# Side-chain replacements in a minibinder against a DUF427 domain-containing protein

The site on this DUF427 domain-containing protein posed a mixed chemical problem. Tryptophan, tyrosine and proline rings lay among glutamate, lysine and asparagine side chains, so a binder had to cover nonpolar surface while compensating polar groups for the water it displaced.

Target sequence: MKATWNGQIIARSSDTVVVEGNHYFPLESVRQEFLRPSDTHTVCPWKGTASYSTLEVGGERNPDAAWFYPEPKDAARQIRGRVAFWKGVQVQED

Starting minibinder, 87 residues: GLSAEEREVLEFAREFLASQPKELQEAFAKHYSADMFASYVLGLVKALKDGKFEELLEKDPDFASFKRVFAPLFKELKAALKALAKR

The predicted pose of the binder on its target:
């Protein structure tokens, strides 16, 4: 799987987990130079509290386009240490 | 505990999902259990009552993913939830 945005590969891995139709990439497969901090949090009843990162590629920003669960509930433990993408990030087979 | 209103919404959600064509139910089950579906529906009803329905779908990837997976029934579901939230 690869995730691309604004002409750059953000993450690439053959080891993604699919939950609710979203590919969760291992954190080590994500190019950290494109991630910026975000104070946004949301609560999922069964996964726990989501944290977010903003993508910045080539001087362009995509706010909160990456999300992750640093402390997932037990039912979602398989997504610990993984990152998912949305808001125009293209996720496709590599 | 759950309030009587919350229990009504959860029961509605389970009945609504069970009423869908079998092929759609099987496709949905690849990503969501019936209990997960009911939980997301309860969240949508609360958002409707708070005037935050569209904001929730725009700003929460879990609810955006829910809308995407359940797209074939979402218009019917939204209409039913608006009616339920008025009661």
């Amino acid at each position: 799987m690869k995730a691309t945005w604004n002409g750059q590969i953000i993450a690439r891995s053959s080891d993604t987990v699919v939950v609710e139709g979203n590919h969760y990439f291992p954190l080590e497969s994500v190019r950290q130079e494109f991630l910026r901090p975000s104070d946004t949090h949301t609560v999922c009843p069964w996964k726990g509290t989501a944290s977010y990162s903003t993508l910045e590629v080539g001087g362009e920003r995509n706010p909160d386009a990456a999300w992750f669960y640093p402390e997932p509930k037990d039912a979602a433990r398989q997504i610990r240490g993984r990152v998912a993408f949305w808001k125009g990030v293209q996720v496709q087979e590599d | 505990g759950l309030s009587a209103e919350e229990r009504e919404v959860l029961e509605f959600a389970r009945e609504f999902l069970a009423s869908q064509p079998k092929e759609l139910q099987e496709a949905f089950a690849k990503h969501y259990s019936a209990d997960m579906f009911a939980s997301y529906v309860l969240g949508l009803v609360k958002a409707l009552k708070d005037g935050k329905f569209e904001e929730l779908l725009e700003k929460d990837p879990d609810f955006a993913s829910f809308k995407r997976v359940f797209a074939p029934l979402f218009k019917e579901l939204k209409a039913a939830l608006k009616a339920l939230a008025k009661r």

All structures and binding effects described here, however plausible, were computed rather than measured. Each mutant was made from, and compared with, the incumbent, meaning the best binder design up to that point.

## 1. His31Ser

For the His31Ser mutant, predicted affinity stayed about level, and the starting design remained the incumbent. In helix 2, histidine had rested against target Glu20 and Gly21 and hydrogen-bonded to the Gly21 backbone. Serine kept only the Glu20 contact. New packing of binder Tyr40 and Phe63 around target Pro45 may have compensated.

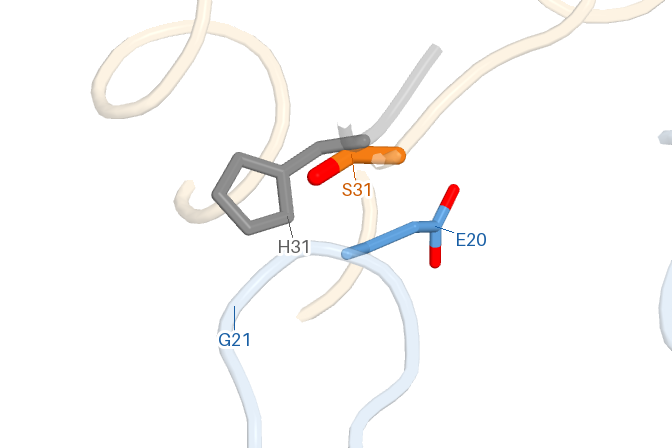
His31Ser beside target Glu20 and Gly21, with the old side chain gray, the new one orange and target residues blue. Each close-up shows one of several predicted models, with close polar atoms joined by dashes; the description keeps to bonds found in a majority of the models.

## 2. Ser65Lys

Ser65Lys was predicted to be strongly unfavorable for binding. The helix 5 serine had hydrogen-bonded to target Asn22, whereas the mutant could not be placed reliably. A long, charged lysine probably did not fit where a small hydroxyl had.

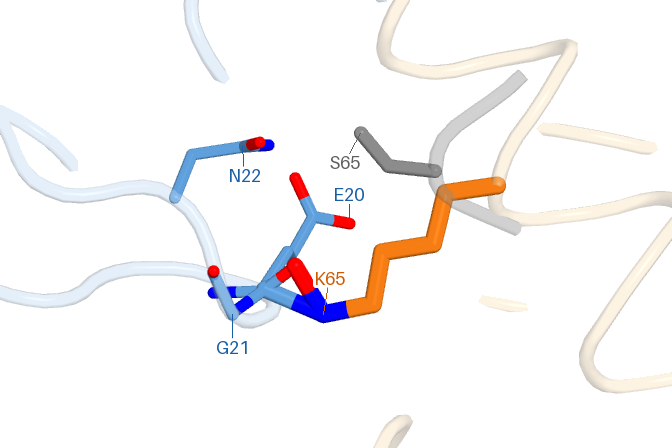
Ser65Lys with target Glu20, Gly21 and Asn22.

## 3. Met36Arg

With Met36Arg, the computed strength of binding grew greatly, and this mutant became the incumbent. Methionine in helix 3 had touched target Glu20 and Trp46, while arginine lay against Trp46 alone. Its positive charge may have suited the aromatic ring and the nearby glutamate, although no salt bridge appeared.

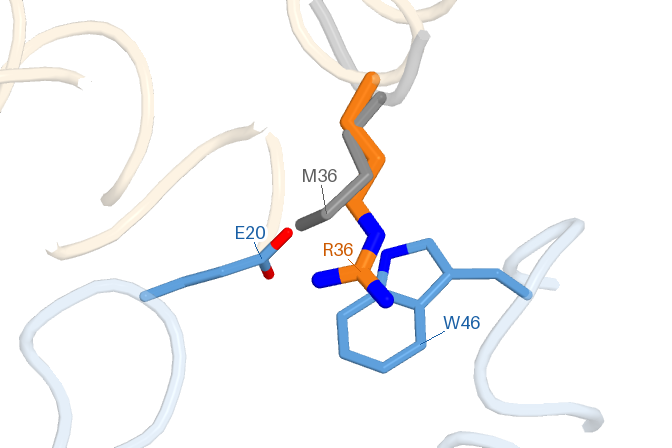
Met36Arg with target Glu20 and Trp46.

## 4. Tyr40Pro

For Tyr40Pro, predicted affinity fell relative to the new incumbent. The helix 3 tyrosine had packed against and hydrogen-bonded to target Glu20. Proline made no lasting contact and may have distorted the helix. Binder Ser39 gained packing against target Pro45, but binder Asp62 lost its contacts with target Cys44 and Tyr69.

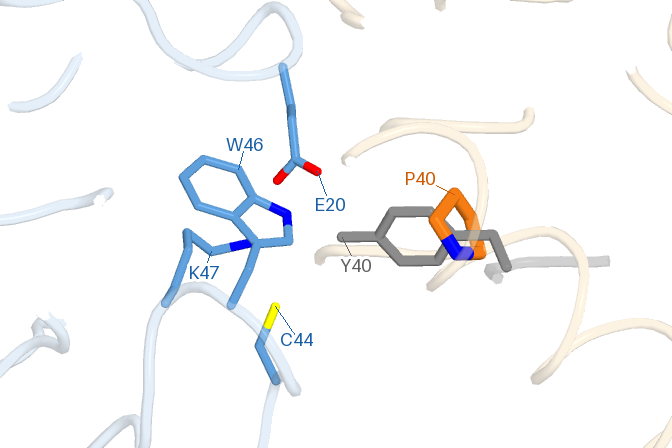
Tyr40Pro with target Glu20, Cys44, Trp46 and Lys47.

## 5. Tyr32Phe and Tyr40Trp

Together, Tyr32Phe and Tyr40Trp were highly unfavorable for modelled binding. Both tyrosines, one in a loop and one in helix 3, had touched target Glu20, and the mutant had no dependable bound arrangement. Lost hydroxyls or added bulk could have been responsible, but the effects of the replacements could not be separated.

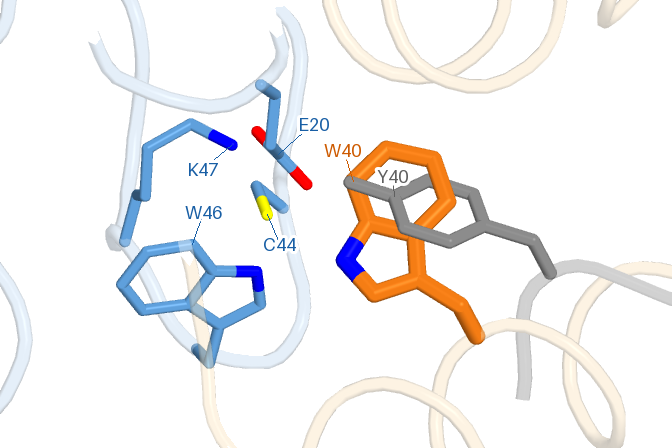
Tyr40Trp with target Glu20, Cys44, Trp46 and Lys47.

## 6. Asp60Asn

With Asp60Asn, predicted binding grew stronger, and the replacement joined Arg36 in the incumbent. The loop aspartate had only grazed target Thr42 and Trp86, and asparagine also brushed target Val43 and Tyr52. Such light contacts explained little, though removing a negative charge at the interface edge may have eased partial burial.

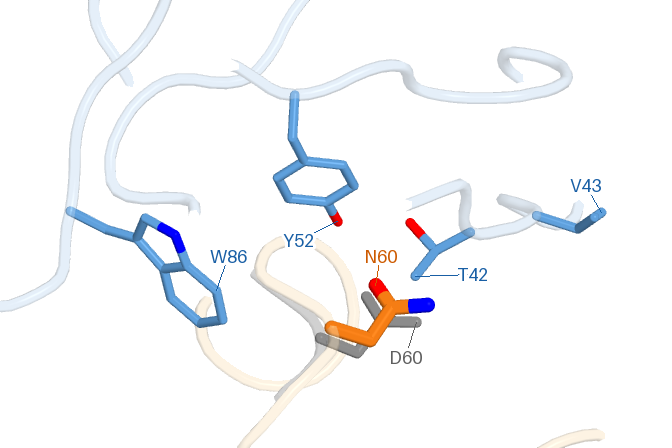
Asp60Asn with target Thr42, Val43, Tyr52 and Trp86.

## 7. Asp62Pro

For Asp62Pro, computed affinity fell sharply. Despite lying near the like charge of target Glu20, this helix 5 aspartate had formed a salt bridge with target Lys47, hydrogen-bonded to target Tyr69 and packed against target Cys44. Proline could supply neither polar interaction, and the mutant's placement was uncertain.

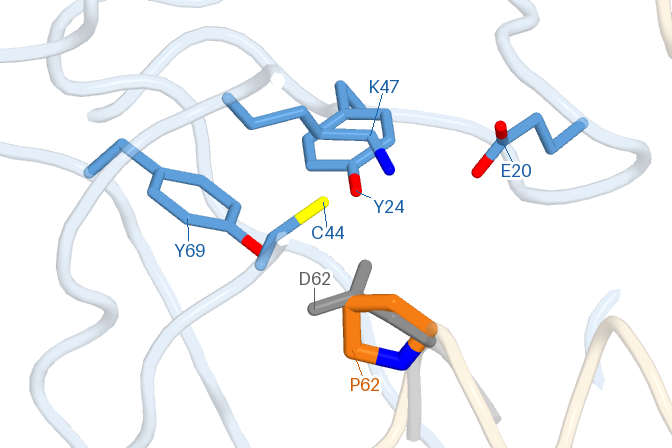
Asp62Pro with target Glu20, Cys44, Lys47 and Tyr69.

## 8. Arg36Gly

Arg36Gly had a large unfavorable effect on predicted binding. Arginine had covered target Trp46, whereas glycine held no stable contact. The loss supported a role for that packing, although glycine may also have loosened helix 3.

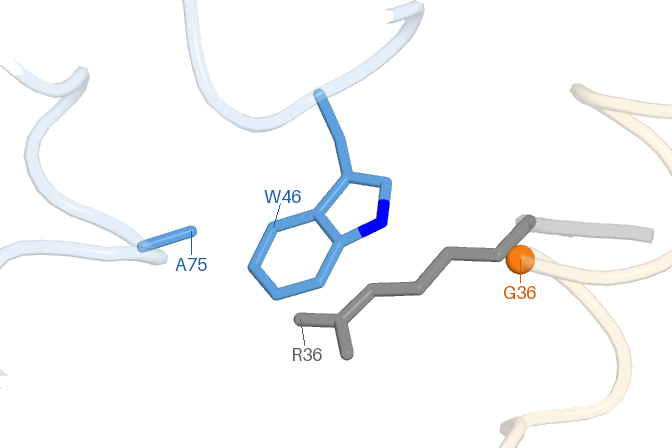
Arg36Gly with target Trp46 and Ala75.

## 9. Pro61Tyr

With Pro61Tyr, modelled binding strength shrank greatly. Proline, at the start of helix 5, had nestled against target Tyr52, Trp67 and Trp86. Tyrosine kept these partners and added hydrogen bonds to target Tyr24, Tyr52, Trp67 and Tyr69. However, hydrogen bonds from the binder's Glu58 backbone to target Lys87 and from binder Arg68 to target Asn22 disappeared, suggesting that the larger ring shifted the binder.

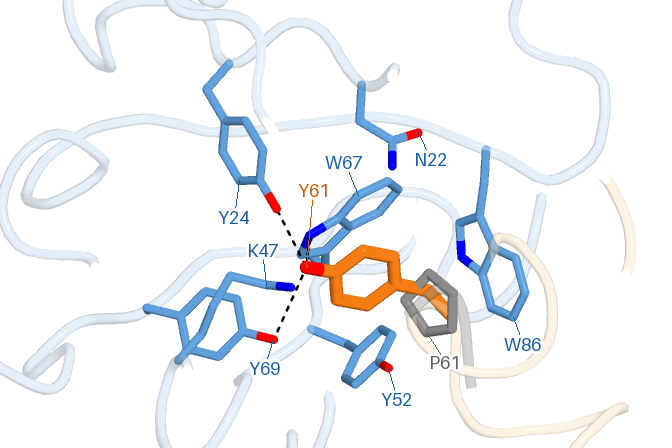
Pro61Tyr with target Tyr24, Tyr52, Trp67, Tyr69 and Trp86.

## 10. Tyr40Leu

For Tyr40Leu, expected affinity dropped steeply. In this incumbent, the tyrosine hydrogen-bonded to target Glu20 and Lys47 and lay against target Glu20, Pro45 and Trp46. Leucine, with neither ring nor hydroxyl, retained only Pro45. A new hydrogen bond from binder Tyr32 to target Glu20 apparently did not compensate.

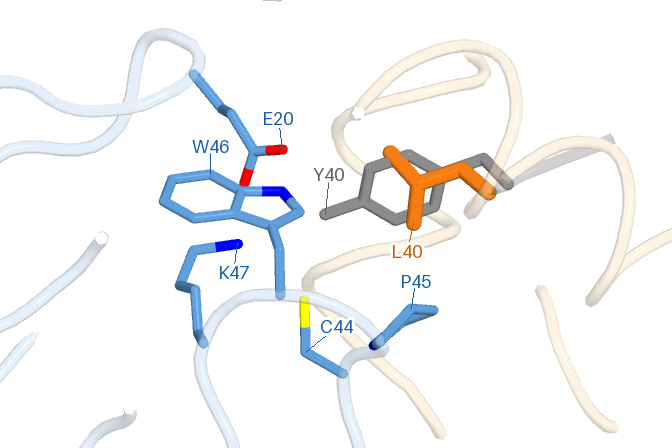
Tyr40Leu with target Glu20, Pro45, Trp46 and Lys47.

## 11. Ser39Trp

Ser39Trp had essentially no effect on predicted binding and was not carried forward. Both side chains merely skimmed target Pro45 from helix 3, so the added bulk seemed to find little to grip. The bond from binder Glu58 to target Lys87 was lost without evident net cost.

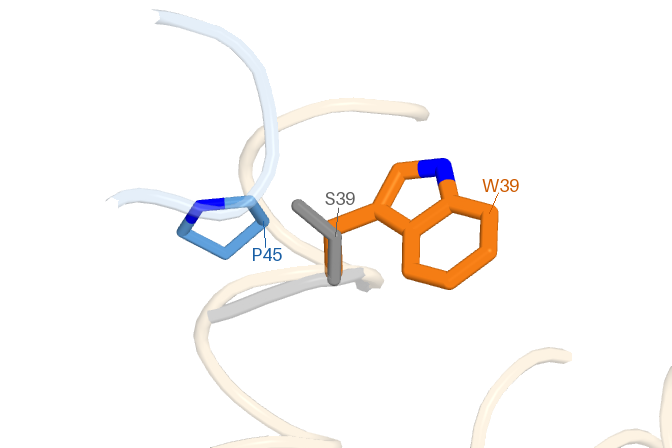
Ser39Trp with target Pro45.

## 12. Asp62Val

With Asp62Val, the computed strength of binding shrank. Valine still touched target Cys44 but gave up the polar links to target Lys47 and Tyr69, a likely cause. Binder Tyr40 gained contact with target Cys44, while binder Glu58 and Arg68 lost their hydrogen bonds to target Lys87 and Asn22, respectively.

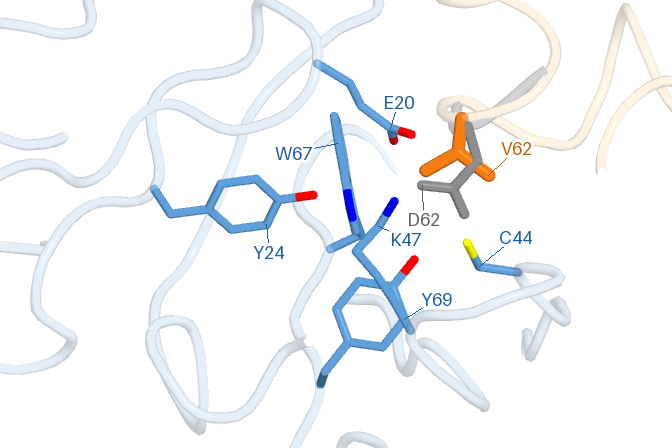
Asp62Val with target Glu20, Cys44, Lys47 and Tyr69.

## 13. Tyr40Met

For Tyr40Met, predicted affinity fell. Methionine lost tyrosine's hydrogen bonds but reached both target Pro45 and Trp46, perhaps explaining why it cost less than leucine. Binder Tyr32 and Arg68 gained hydrogen bonds to target Glu20, while binder Glu58 and Ala64 lost their respective links to target Lys87 and Trp86.

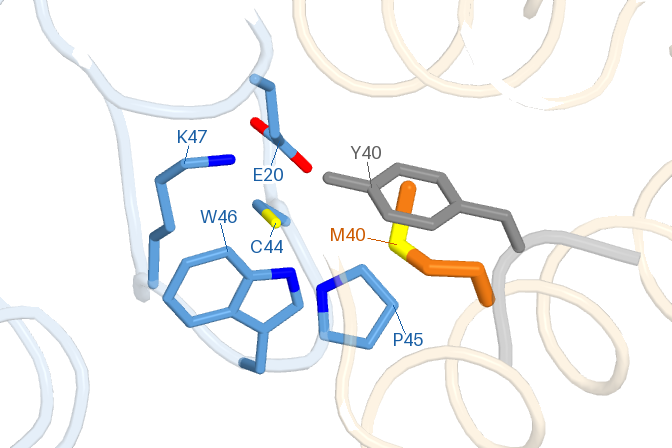
Tyr40Met with target Glu20, Pro45, Trp46 and Lys47.

## 14. Asp62Tyr

Asp62Tyr was computed to be very unfavorable for binding, and no trustworthy complex emerged. Tyrosine removed the charge that had paired with target Lys47 and was probably too large for the space by target Cys44 and Tyr69.

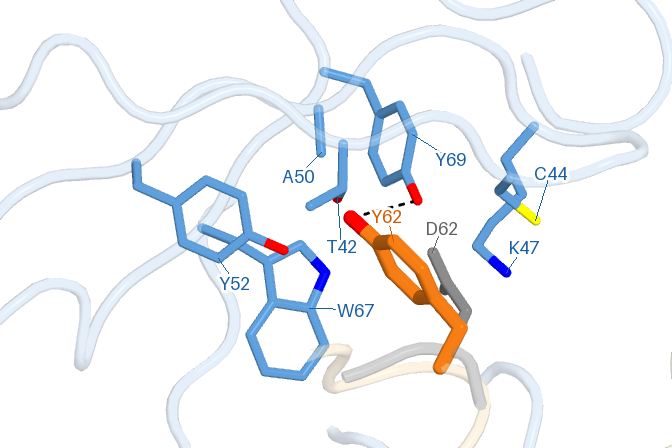
Asp62Tyr with target Cys44, Lys47, Tyr52, Trp67 and Tyr69.

## 15. Asp62Asn

With Asp62Asn, predicted binding weakened greatly. Similar in shape to aspartate, asparagine still touched target Cys44 and hydrogen-bonded to target Lys47 and Tyr69, but could form no salt bridge. Binder Glu58 also lost its bond to target Lys87. Since Ser39Trp had tolerated that loss, the missing charge was the likelier cause.

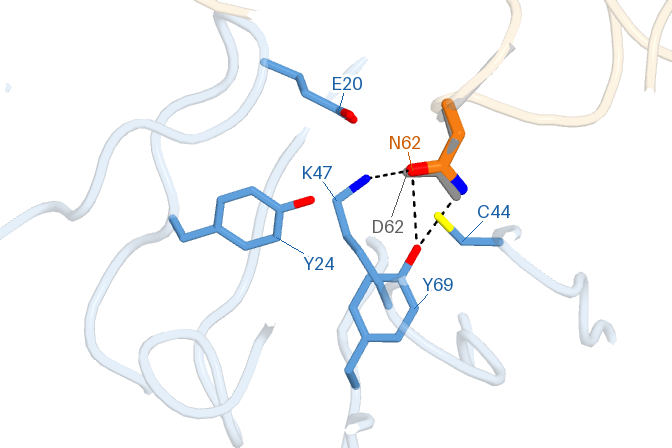
Asp62Asn with target Glu20, Cys44, Lys47 and Tyr69.

## 16. Pro61Phe

For Pro61Phe, modelled affinity fell far below the incumbent's, and the binder's position could not be established. As with tyrosine, a large ring seemed a poor substitute for compact proline against target Tyr52, Trp67 and Trp86. Proline's backbone rigidity may also have mattered.

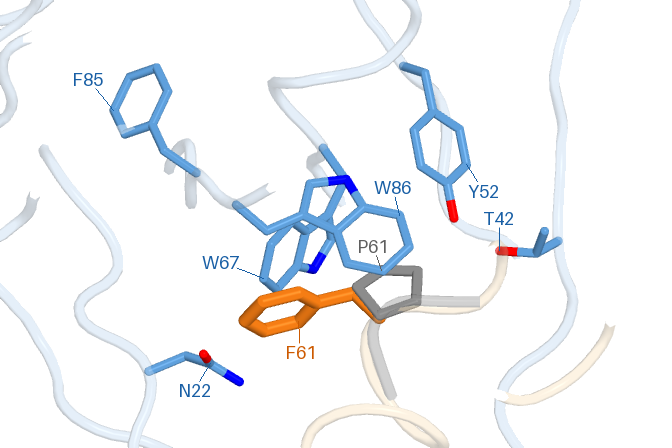
Pro61Phe laid onto the earlier design's pose, with target Tyr52, Trp67 and Trp86.

## 17. Asp62Ile

Asp62Ile was strongly unfavorable for predicted binding. Isoleucine touched target Trp67 in place of Cys44, Lys47 and Tyr69, and binder Glu58 again lost its bond to target Lys87. The absent carboxylate probably mattered, but the contacts did not explain why valine had been the least harmful substitute here.

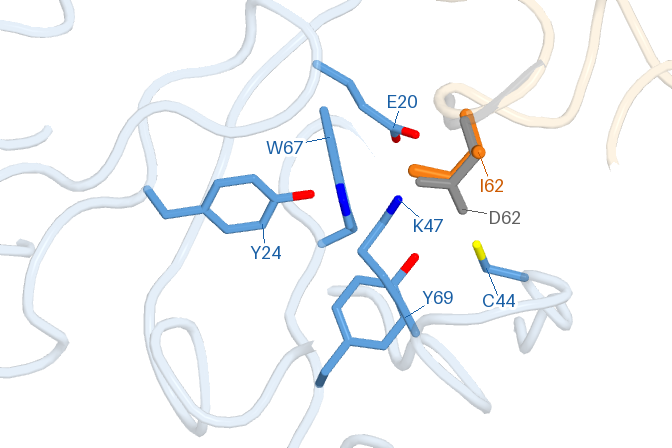
Asp62Ile with target Cys44, Lys47, Trp67 and Tyr69.

## 18. Phe63Ile

With Phe63Ile, the expected strength of binding diminished. Phenylalanine in helix 5 had rested on target Pro45, whereas isoleucine made no persistent contact. Aromatic faces pair well with proline rings, and the shorter, branched side chain presumably lacked the reach.

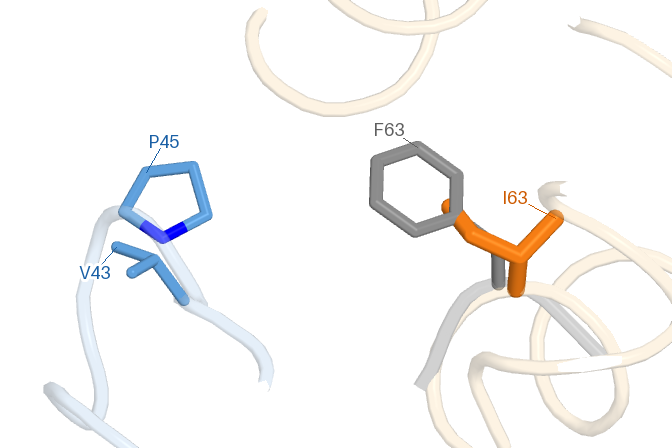
Phe63Ile with target Val43 and Pro45.

## 19. Glu15Arg and Ser39Leu

For the mutant combining Glu15Arg and Ser39Leu, predicted affinity rose, and both replacements were kept. Position 15, in helix 1, had no sustained target contact before or after. Leucine lightly touched target Pro45 and Trp46, where serine had grazed only Pro45. Altered overall charge or extra nonpolar cover might have helped, but neither replacement was tested alone.

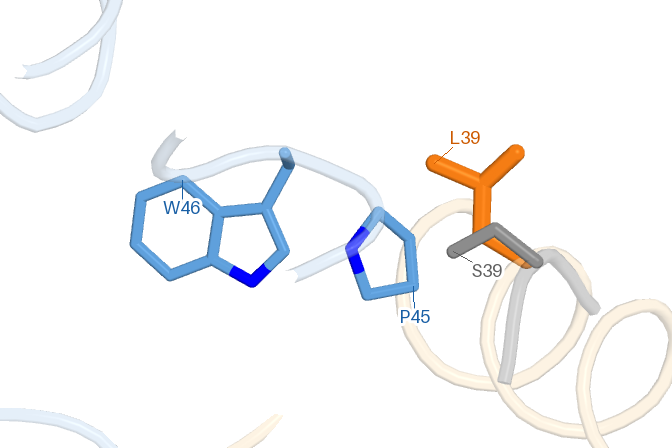
Ser39Leu with target Pro45 and Trp46.

## The best design and the preferences of the site

The best design carried Glu15Arg, Met36Arg, Ser39Leu and Asp60Asn and was predicted to bind far better than the start. Its interface was modelled with confidence and included a hydrogen bond from binder Asn60 to the backbone of target Val43.

Final sequence: GLSAEEREVLEFARRFLASQPKELQEAFAKHYSADRFALYVLGLVKALKDGKFEELLEKNPDFASFKRVFAPLFKELKAALKALAKR

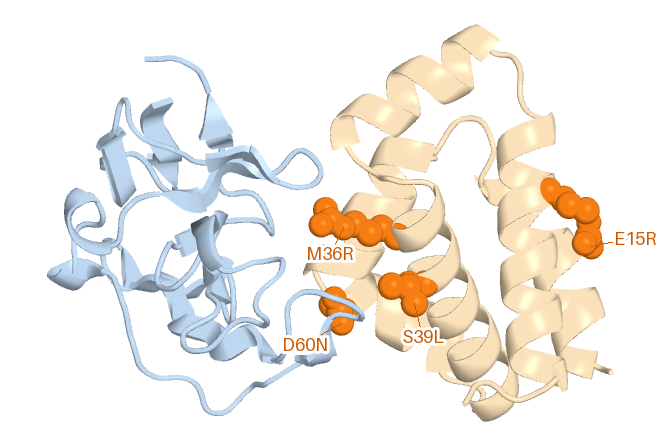
The whole final complex, with the target pale blue, the binder pale orange and side chains that differ from the start as orange spheres.

In and beside binder helix 5, the predictions favored compact Pro61 against the target's aromatic cluster, negatively charged Asp62 at target Lys47, aromatic Phe63 on target Pro45, small polar Ser65 at target Asn22, and neutral Asn60. In helix 3, they favored Arg36 against target Trp46 and a tyrosine at position 40, whose ring packed against the target and whose final hydrogen bonds reached target Glu20, Trp46 and Lys47. Binder positions 31 and 39 tolerated the replacements tried.

The predictions disfavored large rings at binder position 61, every uncharged substitute tried at 62, isoleucine at 63, lysine at 65, glycine at 36 and nonpolar substitutes at 40. Overall, they favored side chains matched to the site in size and charge over those that simply added contacts.